# Substitutions in a minibinder against a bacterial arsenate reductase

Target, a bacterial glutaredoxin arsenate reductase: MTTTIKNILFICTGNSCRSIMAEAILARLGGGRYCAYSAGSHPAGVVNPNTLELLAAKGHDIAGFSSKSWDGFTNPGAVEMDLIITVCDNAAGEACPIWLGHPENAHWPFPDPAVFRGSADEIRAHYAQIYERIDARIQKFLDDVEDIEDAG

Starting minibinder, 90 residues: GNHPPETKEEFIDYIHYLMSLVYNPKRKKEIAKNYDKSFKKDLEEYKQNTRNWLEENNLEELKKLGISVEEAVEELAKLFEKDVKKLKNQ

In silico complex, binder last:
């Protein structure tokens, strides 16, 4: 079995909600086999406080998250990604940059929690619902990889 | 801890907590370090980010408590400035 760590980059438009959640979840569940990253096609510039409140409530270390451009992952000397996963609907219609190292691509769309309107409790519940969907999708991904390795 | 804010003070304290997740201690220390050079700009950025978030997330709660967005932003800005000045002196 190889011990090579796989680099996975999660992309959404703003890099403030969904891709931050995905980065946090994979960092927790990846068991030292994965390095998780995130970026945005049109970064908001600040991580959404609702995302940070949720991640803190779920026990994640939140100090290191930032909203940042995907351009930083295409520059010479940037860490090469093994897999690029777009997690927002808008990214499906956007031109992706040419990534270093020819990574694989996947598209796991989730609704944008930041457009939901309601009471503070309803907004928190909606962010938690999106988190649980992303968590389930990442768990499925990890289970599928493990099944392939066990069968081989 | 999960009850909704019942007073203006509770609301402001809660939002201050949330914005301190974004403007964490390391970030506030950096702002304090550059206070003389850039604090006016940093304060305006804080106010704009806070205004944007309140407008997107808290309009119903603001209505219930009788607080305008700008009133909340100004109170939060005072707390932010107090935090930064405290760190400037360390």
């Amino acid at each position: 079995m190889t011990t090579t760590i796989k680099n996975i980059l999660f992309i959404c438009t703003g890099n403030s909600c969904r891709s931050i959640m995905a980065e946090a979840i994979l960092a927790r569940l990846g068991g030292g086999r994965y390095c998780a990253y995130s970026a945005g096609s049109h970064p908001a510039g600040v991580v959404n406080p609702n995302t940070l409140e949720l991640l803190a409530a779920k026990g994640h270390d939140i100090a290191g998250f930032s909203s940042k451009s995907w351009d930083g992952f295409t520059n010479p000397g940037a860490v090469e990604m093994d897999l690029i996963i777009t997690v927002c609907d808008n990214a499906a219609g956007e031109a992706c940059p040419i990534w270093l190292g020819h990574p694989e691509n996947a598209h796991w769309p989730f609704p944008d929690p930041a457009v939901f309107r309601g009471s503070a409790d309803e907004i928190r519940a909606h962010y938690a619902q999106i988190y649980e969907r992303i968590d389930a999708r990442i768990q499925k991904f990890l289970d599928d990889v493990e099944d392939i390795e066990d069968a081989g | 801890g999960n009850h909704p804010p019942e007073t203006k003070e509770e609301f402001i304290d809660y939002i201050h907590y949330l914005m301190s997740l974004v403007y964490n201690p390391k970030r506030k220390k950096e702002i304090a370090k550059n206070y003389d050079k850039s604090f006016k700009k940093d304060l305006e950025e804080y106010k704009q980010n806070t205004r944007n978030w309140l407008e997107e997330n808290n309009l119903e709660e603001l209505k219930k408590l009788g607080i305008s967005v700008e009133e909340a932003v100004e109170e939060l800005a005072k707390l932010f400035e107090k935090d930064v000045k405290k760190l400037k002196n360390q």

The site combined helical target residues, including P49, N50, L52, E53 and R124, with loop residues such as V46 and I62. Below, target residues are always marked as such, and all others belong to the binder.

On helix 1 of the starting design, Y14 hydrogen-bonded to target E53 and R124, and L18 rested against target E53. L21 touched target L52, E53 and I62, while V22 covered target V46 and P49. On helix 3, W53 lay against target P49 and N50, and N57 hydrogen-bonded to target N50.

All structures and outcomes here were computed predictions, not laboratory measurements. Each trial was built on and compared with the baseline, the best design up to that point.

## Helix 1 and the neighboring position 53

Trial 1. Consider L18V, which greatly worsened predicted binding. L18 had leaned on target E53, and the valine variant had no reliable placement on the target. Valine is shorter, branches next to the backbone and is less favorable in helices, so it may have cost both reach and helix stability. The starting design remained the baseline.

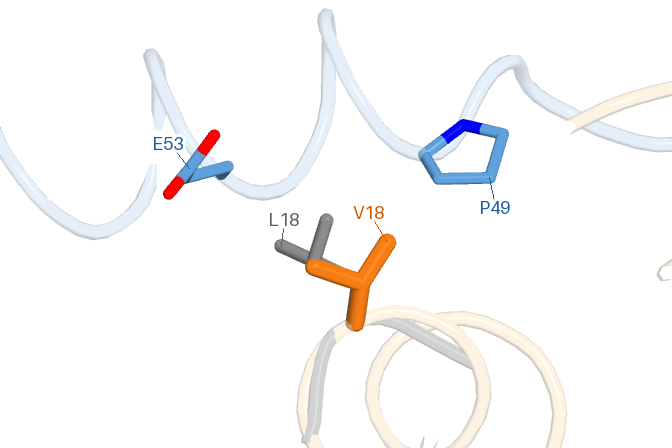
L18V laid onto the earlier pose, with the old side chain gray, the new one orange, and target P49 and E53 blue. Only one of the repeated predictions is pictured each time, with dashes for its possible hydrogen bonds; only those that persist from model to model count as bonds in the text.

Trial 2. Variant L21F+V22L gave a predicted affinity loss. F21 kept target L52 and E53 but exchanged target I62 for A56. L22 kept target V46 and exchanged target P49 for L52. The binder shifted, and Y14 lost its hydrogen bonds to target E53 and R124. The added bulk may have displaced helix 1, though neither substitution could be blamed alone. Both were dropped.

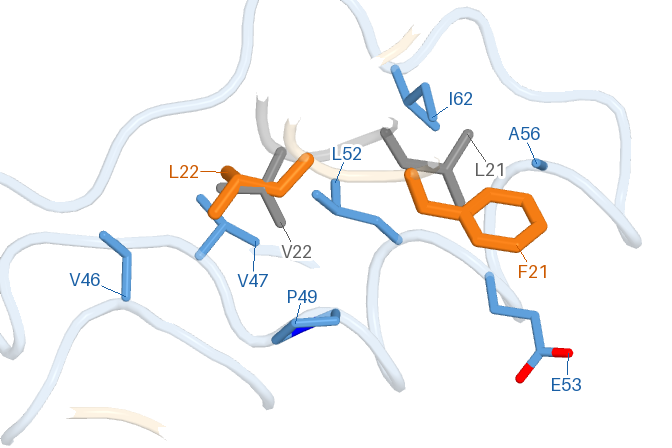
L21F+V22L with target V46, V47, P49, L52, E53, A56 and I62.

Trial 3. L18Y+W53N, applied to the baseline, yielded a much looser predicted binder. L18 had contacted target E53 and W53 had covered target P49 and N50, but the variant could not be placed with confidence. Crowding by tyrosine, loss of the broad tryptophan ring, or both could have been responsible. The pair was discarded.

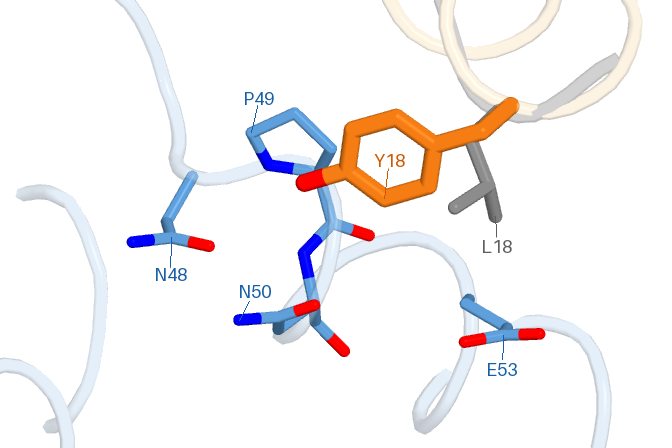
L18Y laid onto the earlier pose, with target N48, P49, N50 and E53.

Trial 4. The V22S+W53F change seemed to help predicted binding. Where valine had touched target V46 and P49, S22 hydrogen-bonded to the backbone of target V47. F53 preserved the ring contacts with target P49 and N50 and added target N48. Elsewhere, N49 met target V46, and Y14 lost its bond to target E53.

A small hydroxyl side chain plausibly suited the exposed loop backbone, although this trial could not divide the credit. Both substitutions entered the baseline.

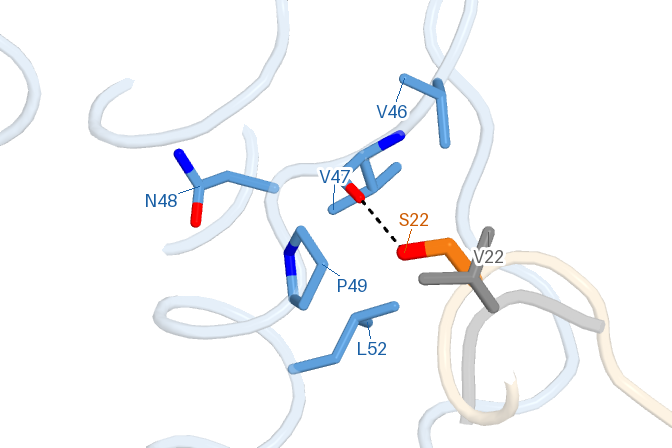
V22S with target V46, V47, N48, P49 and L52.

Trial 5. As for L18F, the variant was predicted to bind more loosely. The ring kept leucine's contact with target E53 and also reached target P49, but F53 lost its contact with target N50. Extra bulk at position 18 may have disturbed the packing of the nearby ring, so an added contact did not mean a better fit. L18 stayed.

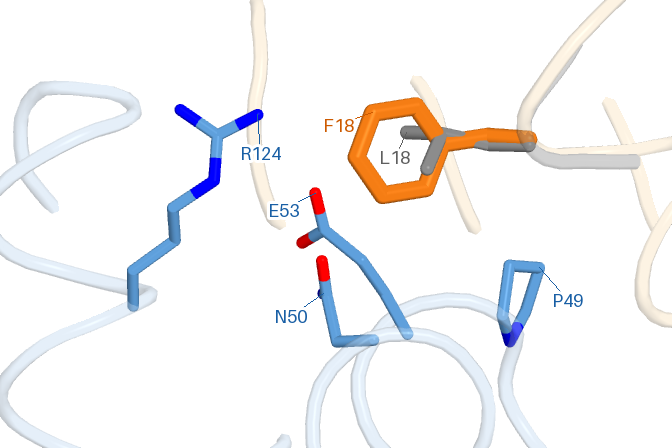
L18F with target P49, N50, E53 and R124.

## Helix 3 and the loop after helix 1

Trial 6. Modeling suggested that Y23Q+N57Y greatly loosened binding relative to the baseline. Y23, in the loop, had only grazed target V46, whereas N57 had hydrogen-bonded to target N50 and touched target I123. No dependable arrangement emerged for the variant. Tyrosine may have been too large at position 57, but an effect of Y23Q could not be excluded. Neither was kept.

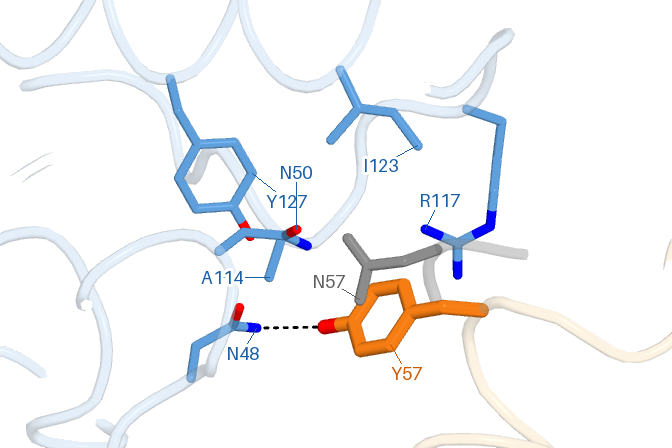
N57Y with target N48, N50, A114, R117, I123 and Y127.

Trial 7. Consider N58K, which improved predicted binding. N58, on helix 3, had made no consistent contact with the target, while K58 formed a salt bridge with target E53. The binder repositioned: Y14 traded its hydrogen bond to target R124 for one to target E53, M19 met target P49, and L21 left target L52 and E53 for target I62.

Lysine's length and positive charge probably let it engage a carboxylate that asparagine had left alone, and the rearrangement may also have contributed. N58K joined the baseline.

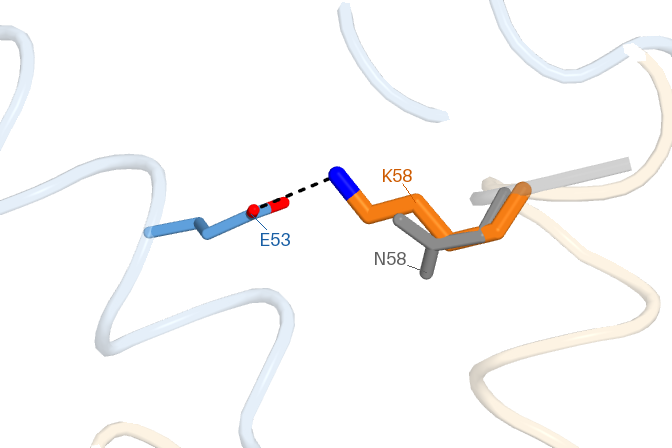
N58K with target E53, the old binder laid onto the new pose.

## Helix 1 and the target's loops

Trial 8. Variant L18A showed a large predicted affinity loss. L18 had by now been resting against both target P49 and E53, and with alanine the complex became uncertain. A lone methyl group probably could not fill the space between helix 1 and those residues. The baseline was unchanged.

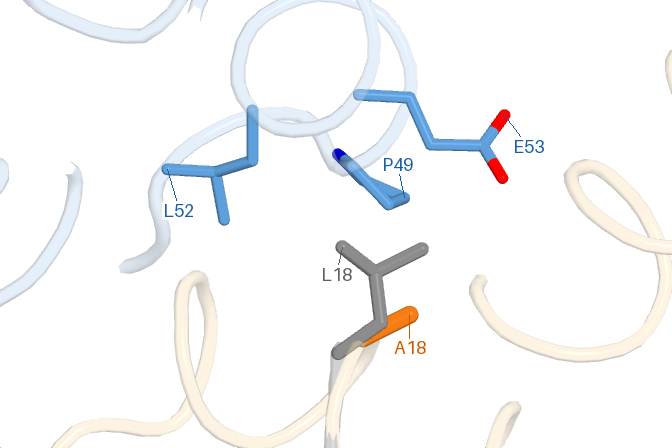
L18A laid onto the earlier pose, with target P49, L52 and E53.

Trial 9. L21F+N24D, applied to the baseline, yielded a far looser binder in the prediction. L21 had touched target I62, and loop residue N24 had hydrogen-bonded to the backbone of target F65. The variant's position could not be assigned reliably.

Aspartate lacks asparagine's side-chain hydrogen-bond donor, which may have mattered beside the target backbone. L21F had also appeared in the unfavorable trial 2, but neither trial isolated it. The pair was dropped.

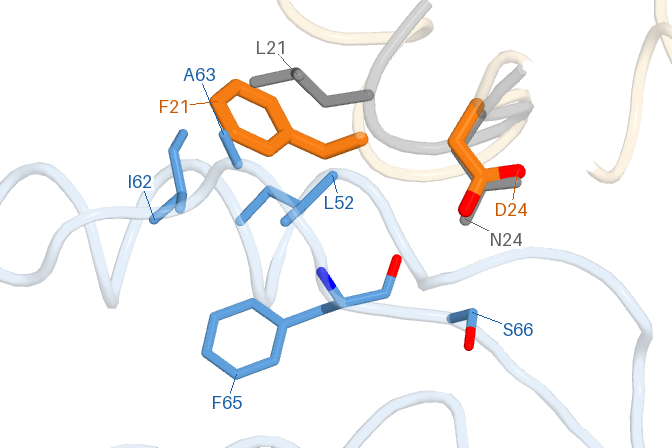
L21F+N24D laid onto the earlier pose, with target L52, I62, A63, F65 and S66.

Trial 10. The S22V change seemed to hurt predicted binding badly. S22 had hydrogen-bonded to the backbone of target V47 through both its own backbone and its side chain. Restoring valine left no trustworthy model of the complex.

This reversion isolated position 22 and suggested that serine's hydroxyl and small size allowed a close approach to the loop. Valine had been accommodated in the starting design, so the penalty probably depended on the setting created by F53 and K58. S22 stayed.

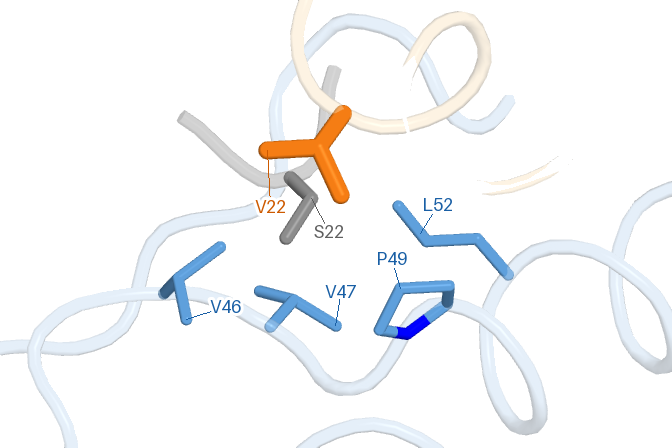
S22V with target V46, V47, P49 and L52.

## Helix 4

Trial 11. As for E75R, the variant was predicted to bind about as well as the baseline. Neither glutamate nor arginine at this helix 4 position made lasting contact with the target, which likely explained why even a charge reversal mattered little. E75 was retained.

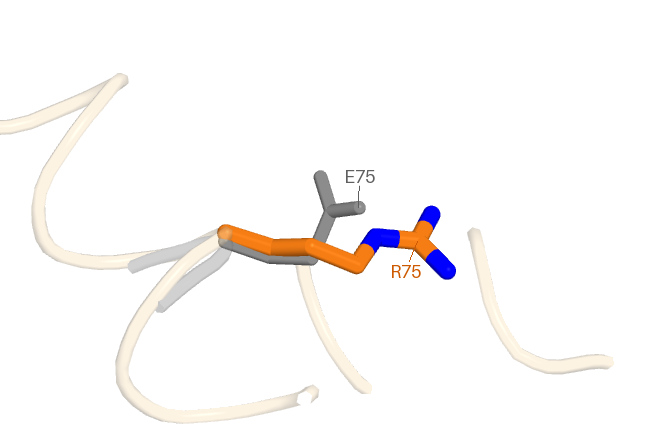
E75R, with no target residue close enough to be drawn.

## Helices 1 and 3 against the target's helices

Trial 12. The modeled complex suggested that N57T tightened binding relative to the baseline. N57 had hydrogen-bonded to target N50. T57 instead nestled against target A120, I123 and R124, and its backbone hydrogen-bonded to target R124. Threonine's compact, methyl-bearing side chain probably fitted this partly nonpolar patch better.

The gain came despite apparent costs. K58 now sat near the like charge of target R124, L18 lost contact with target P49, and F53 lost a contact with target E53. N57T entered the baseline.

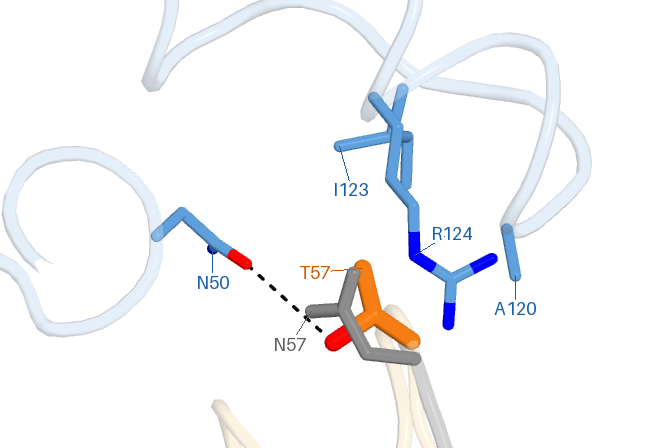
N57T with target N50, A120, I123 and R124.

Trial 13. Consider F53I, which sharply worsened predicted binding. F53 had lain over target P49 and N50, and the isoleucine variant found no well-defined placement. Hydrophobicity alone appeared insufficient. Flat aromatic rings often stack well on proline, and tryptophan and phenylalanine both offered a face that isoleucine lacked. F53 stayed.

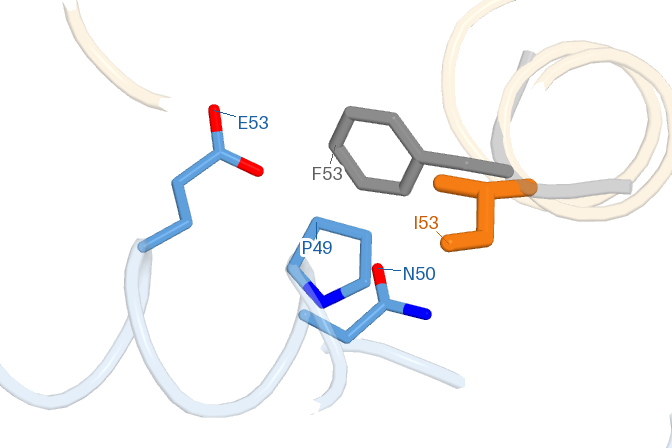
F53I laid onto the earlier pose, with target P49, N50 and E53.

Trial 14. Variant T57D gave a large predicted affinity loss. T57 had fitted against target A120, I123 and R124, whereas the aspartate variant had no contacts that could be trusted. Although target R124 offered an opposite charge, pressing a carboxylate against the nonpolar target A120 and I123 was probably costly. Neutral asparagine, similar in size, had been tolerated, which also pointed to charge. T57 was kept.

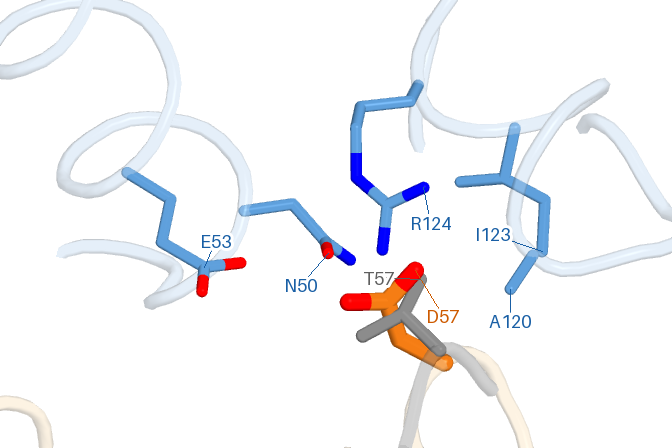
T57D with target N50, E53, A120, I123 and R124.

Trial 15. L18E, applied to the baseline, yielded a much weaker predicted binder. Leucine had rested on target E53, and glutamate left the docking unresolved. The substitution put a negative charge where it would face another, so repulsion and lost nonpolar packing were both plausible causes. It was not carried forward.

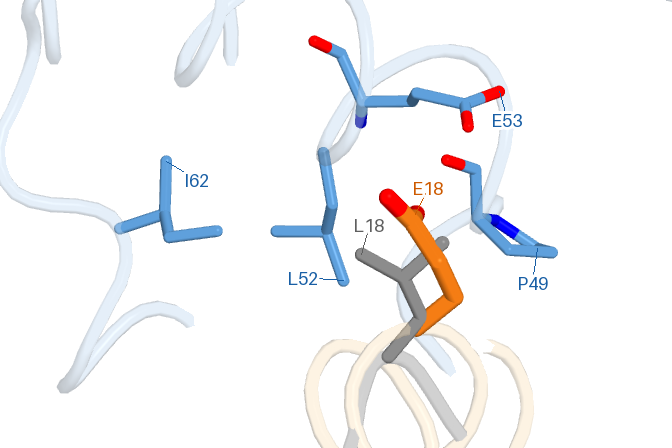
L18E laid onto the earlier pose, with target P49, L52, E53 and I62.

Trial 16. The E56D change seemed to do essentially nothing to predicted binding. On helix 3, both E56 and D56 hydrogen-bonded to target N50 and touched target I123. The shorter acid apparently served the same purpose, and the baseline kept E56.

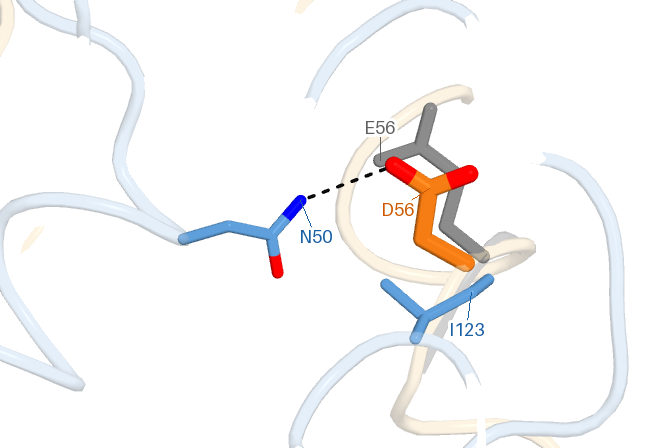
E56D with target N50 and I123.

Trial 17. As for F53K, the variant was predicted to bind far more loosely. Without the ring that had covered target P49 and N50, no convincing complex was obtained. A flexible, charged lysine was probably a poor replacement for an aromatic face, even though lysine had helped at position 58. The baseline stood.

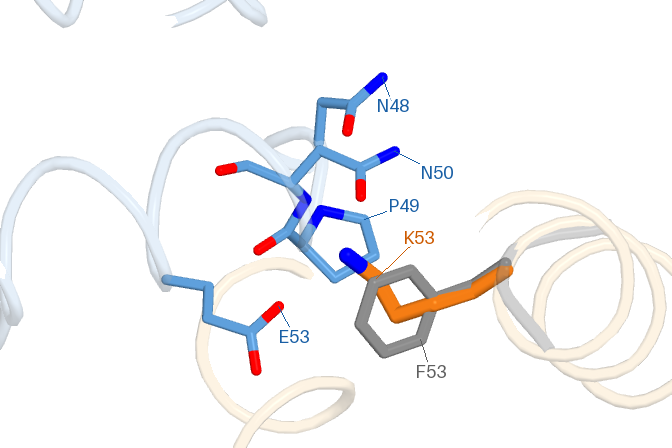
F53K laid onto the earlier pose, with target N48, P49, N50 and E53.

Trial 18. Modeling suggested that L18S greatly loosened binding relative to the baseline. Leucine's contact with target E53 gave way to an uncertain placement of the whole binder. Small, polar serine had suited the loop backbone opposite position 22, but here it probably supplied too little nonpolar bulk. L18 was retained.

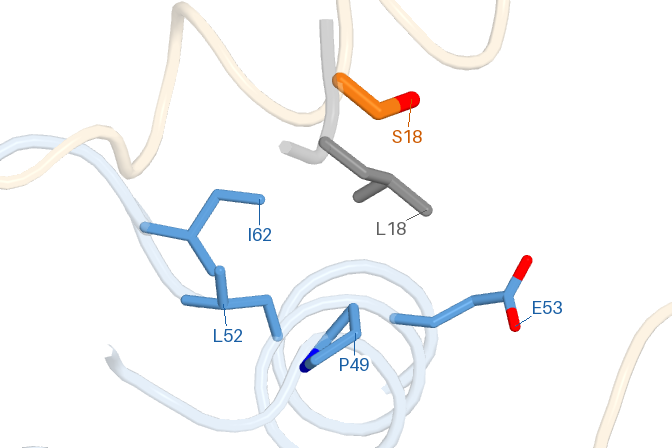
L18S laid onto the earlier pose, with target P49, L52, E53 and I62.

## The whole interface

The best design carried V22S+W53F+N57T+N58K: GNHPPETKEEFIDYIHYLMSLSYNPKRKKEIAKNYDKSFKKDLEEYKQNTRNFLEETKLEELKKLGISVEEAVEELAKLFEKDVKKLKNQ

It was predicted to bind far better than the starting design, and its interface was modeled with confidence.

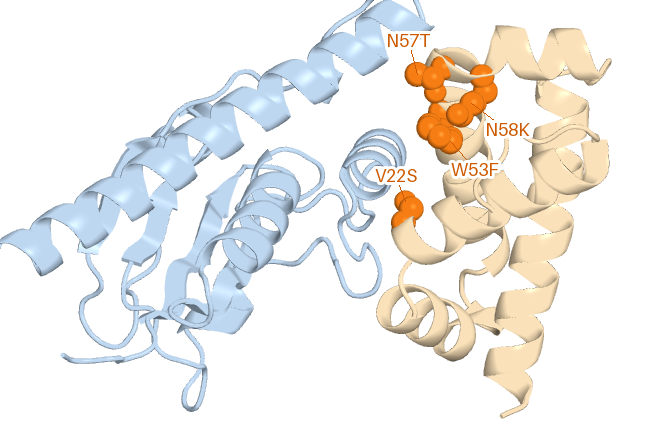
The whole final complex, with the target pale blue, the binder pale orange, and side chains that differ from the start as orange spheres.

The predictions favored a nonpolar center over target P49, N50 and E53, with leucine at position 18 and an aromatic ring at position 53. Around it, they favored serine at 22 to bond with the backbone of target V47, compact neutral threonine at 57 against target A120, I123 and R124, and lysine at 58 to pair with target E53.

Other contacts completed the modeled interface. Y14 hydrogen-bonded to target E53, M19 touched target P49, L21 met target I62 and A63, Y23 met target V46, N24 met target S66, and E61 formed a salt bridge with target R124. None of these was tested alone. Position 56 accepted either acid beside target N50, and position 75, off the interface, tolerated a charge reversal.

The predictions disfavored smaller, polar or acidic residues at 18 strongly, and phenylalanine there less so. They also argued against nonaromatic residues at 53, aspartate at 57, and a return to valine at 22. Bulky rings at 21 and 57 looked unfavorable too, although that evidence came only from paired substitutions.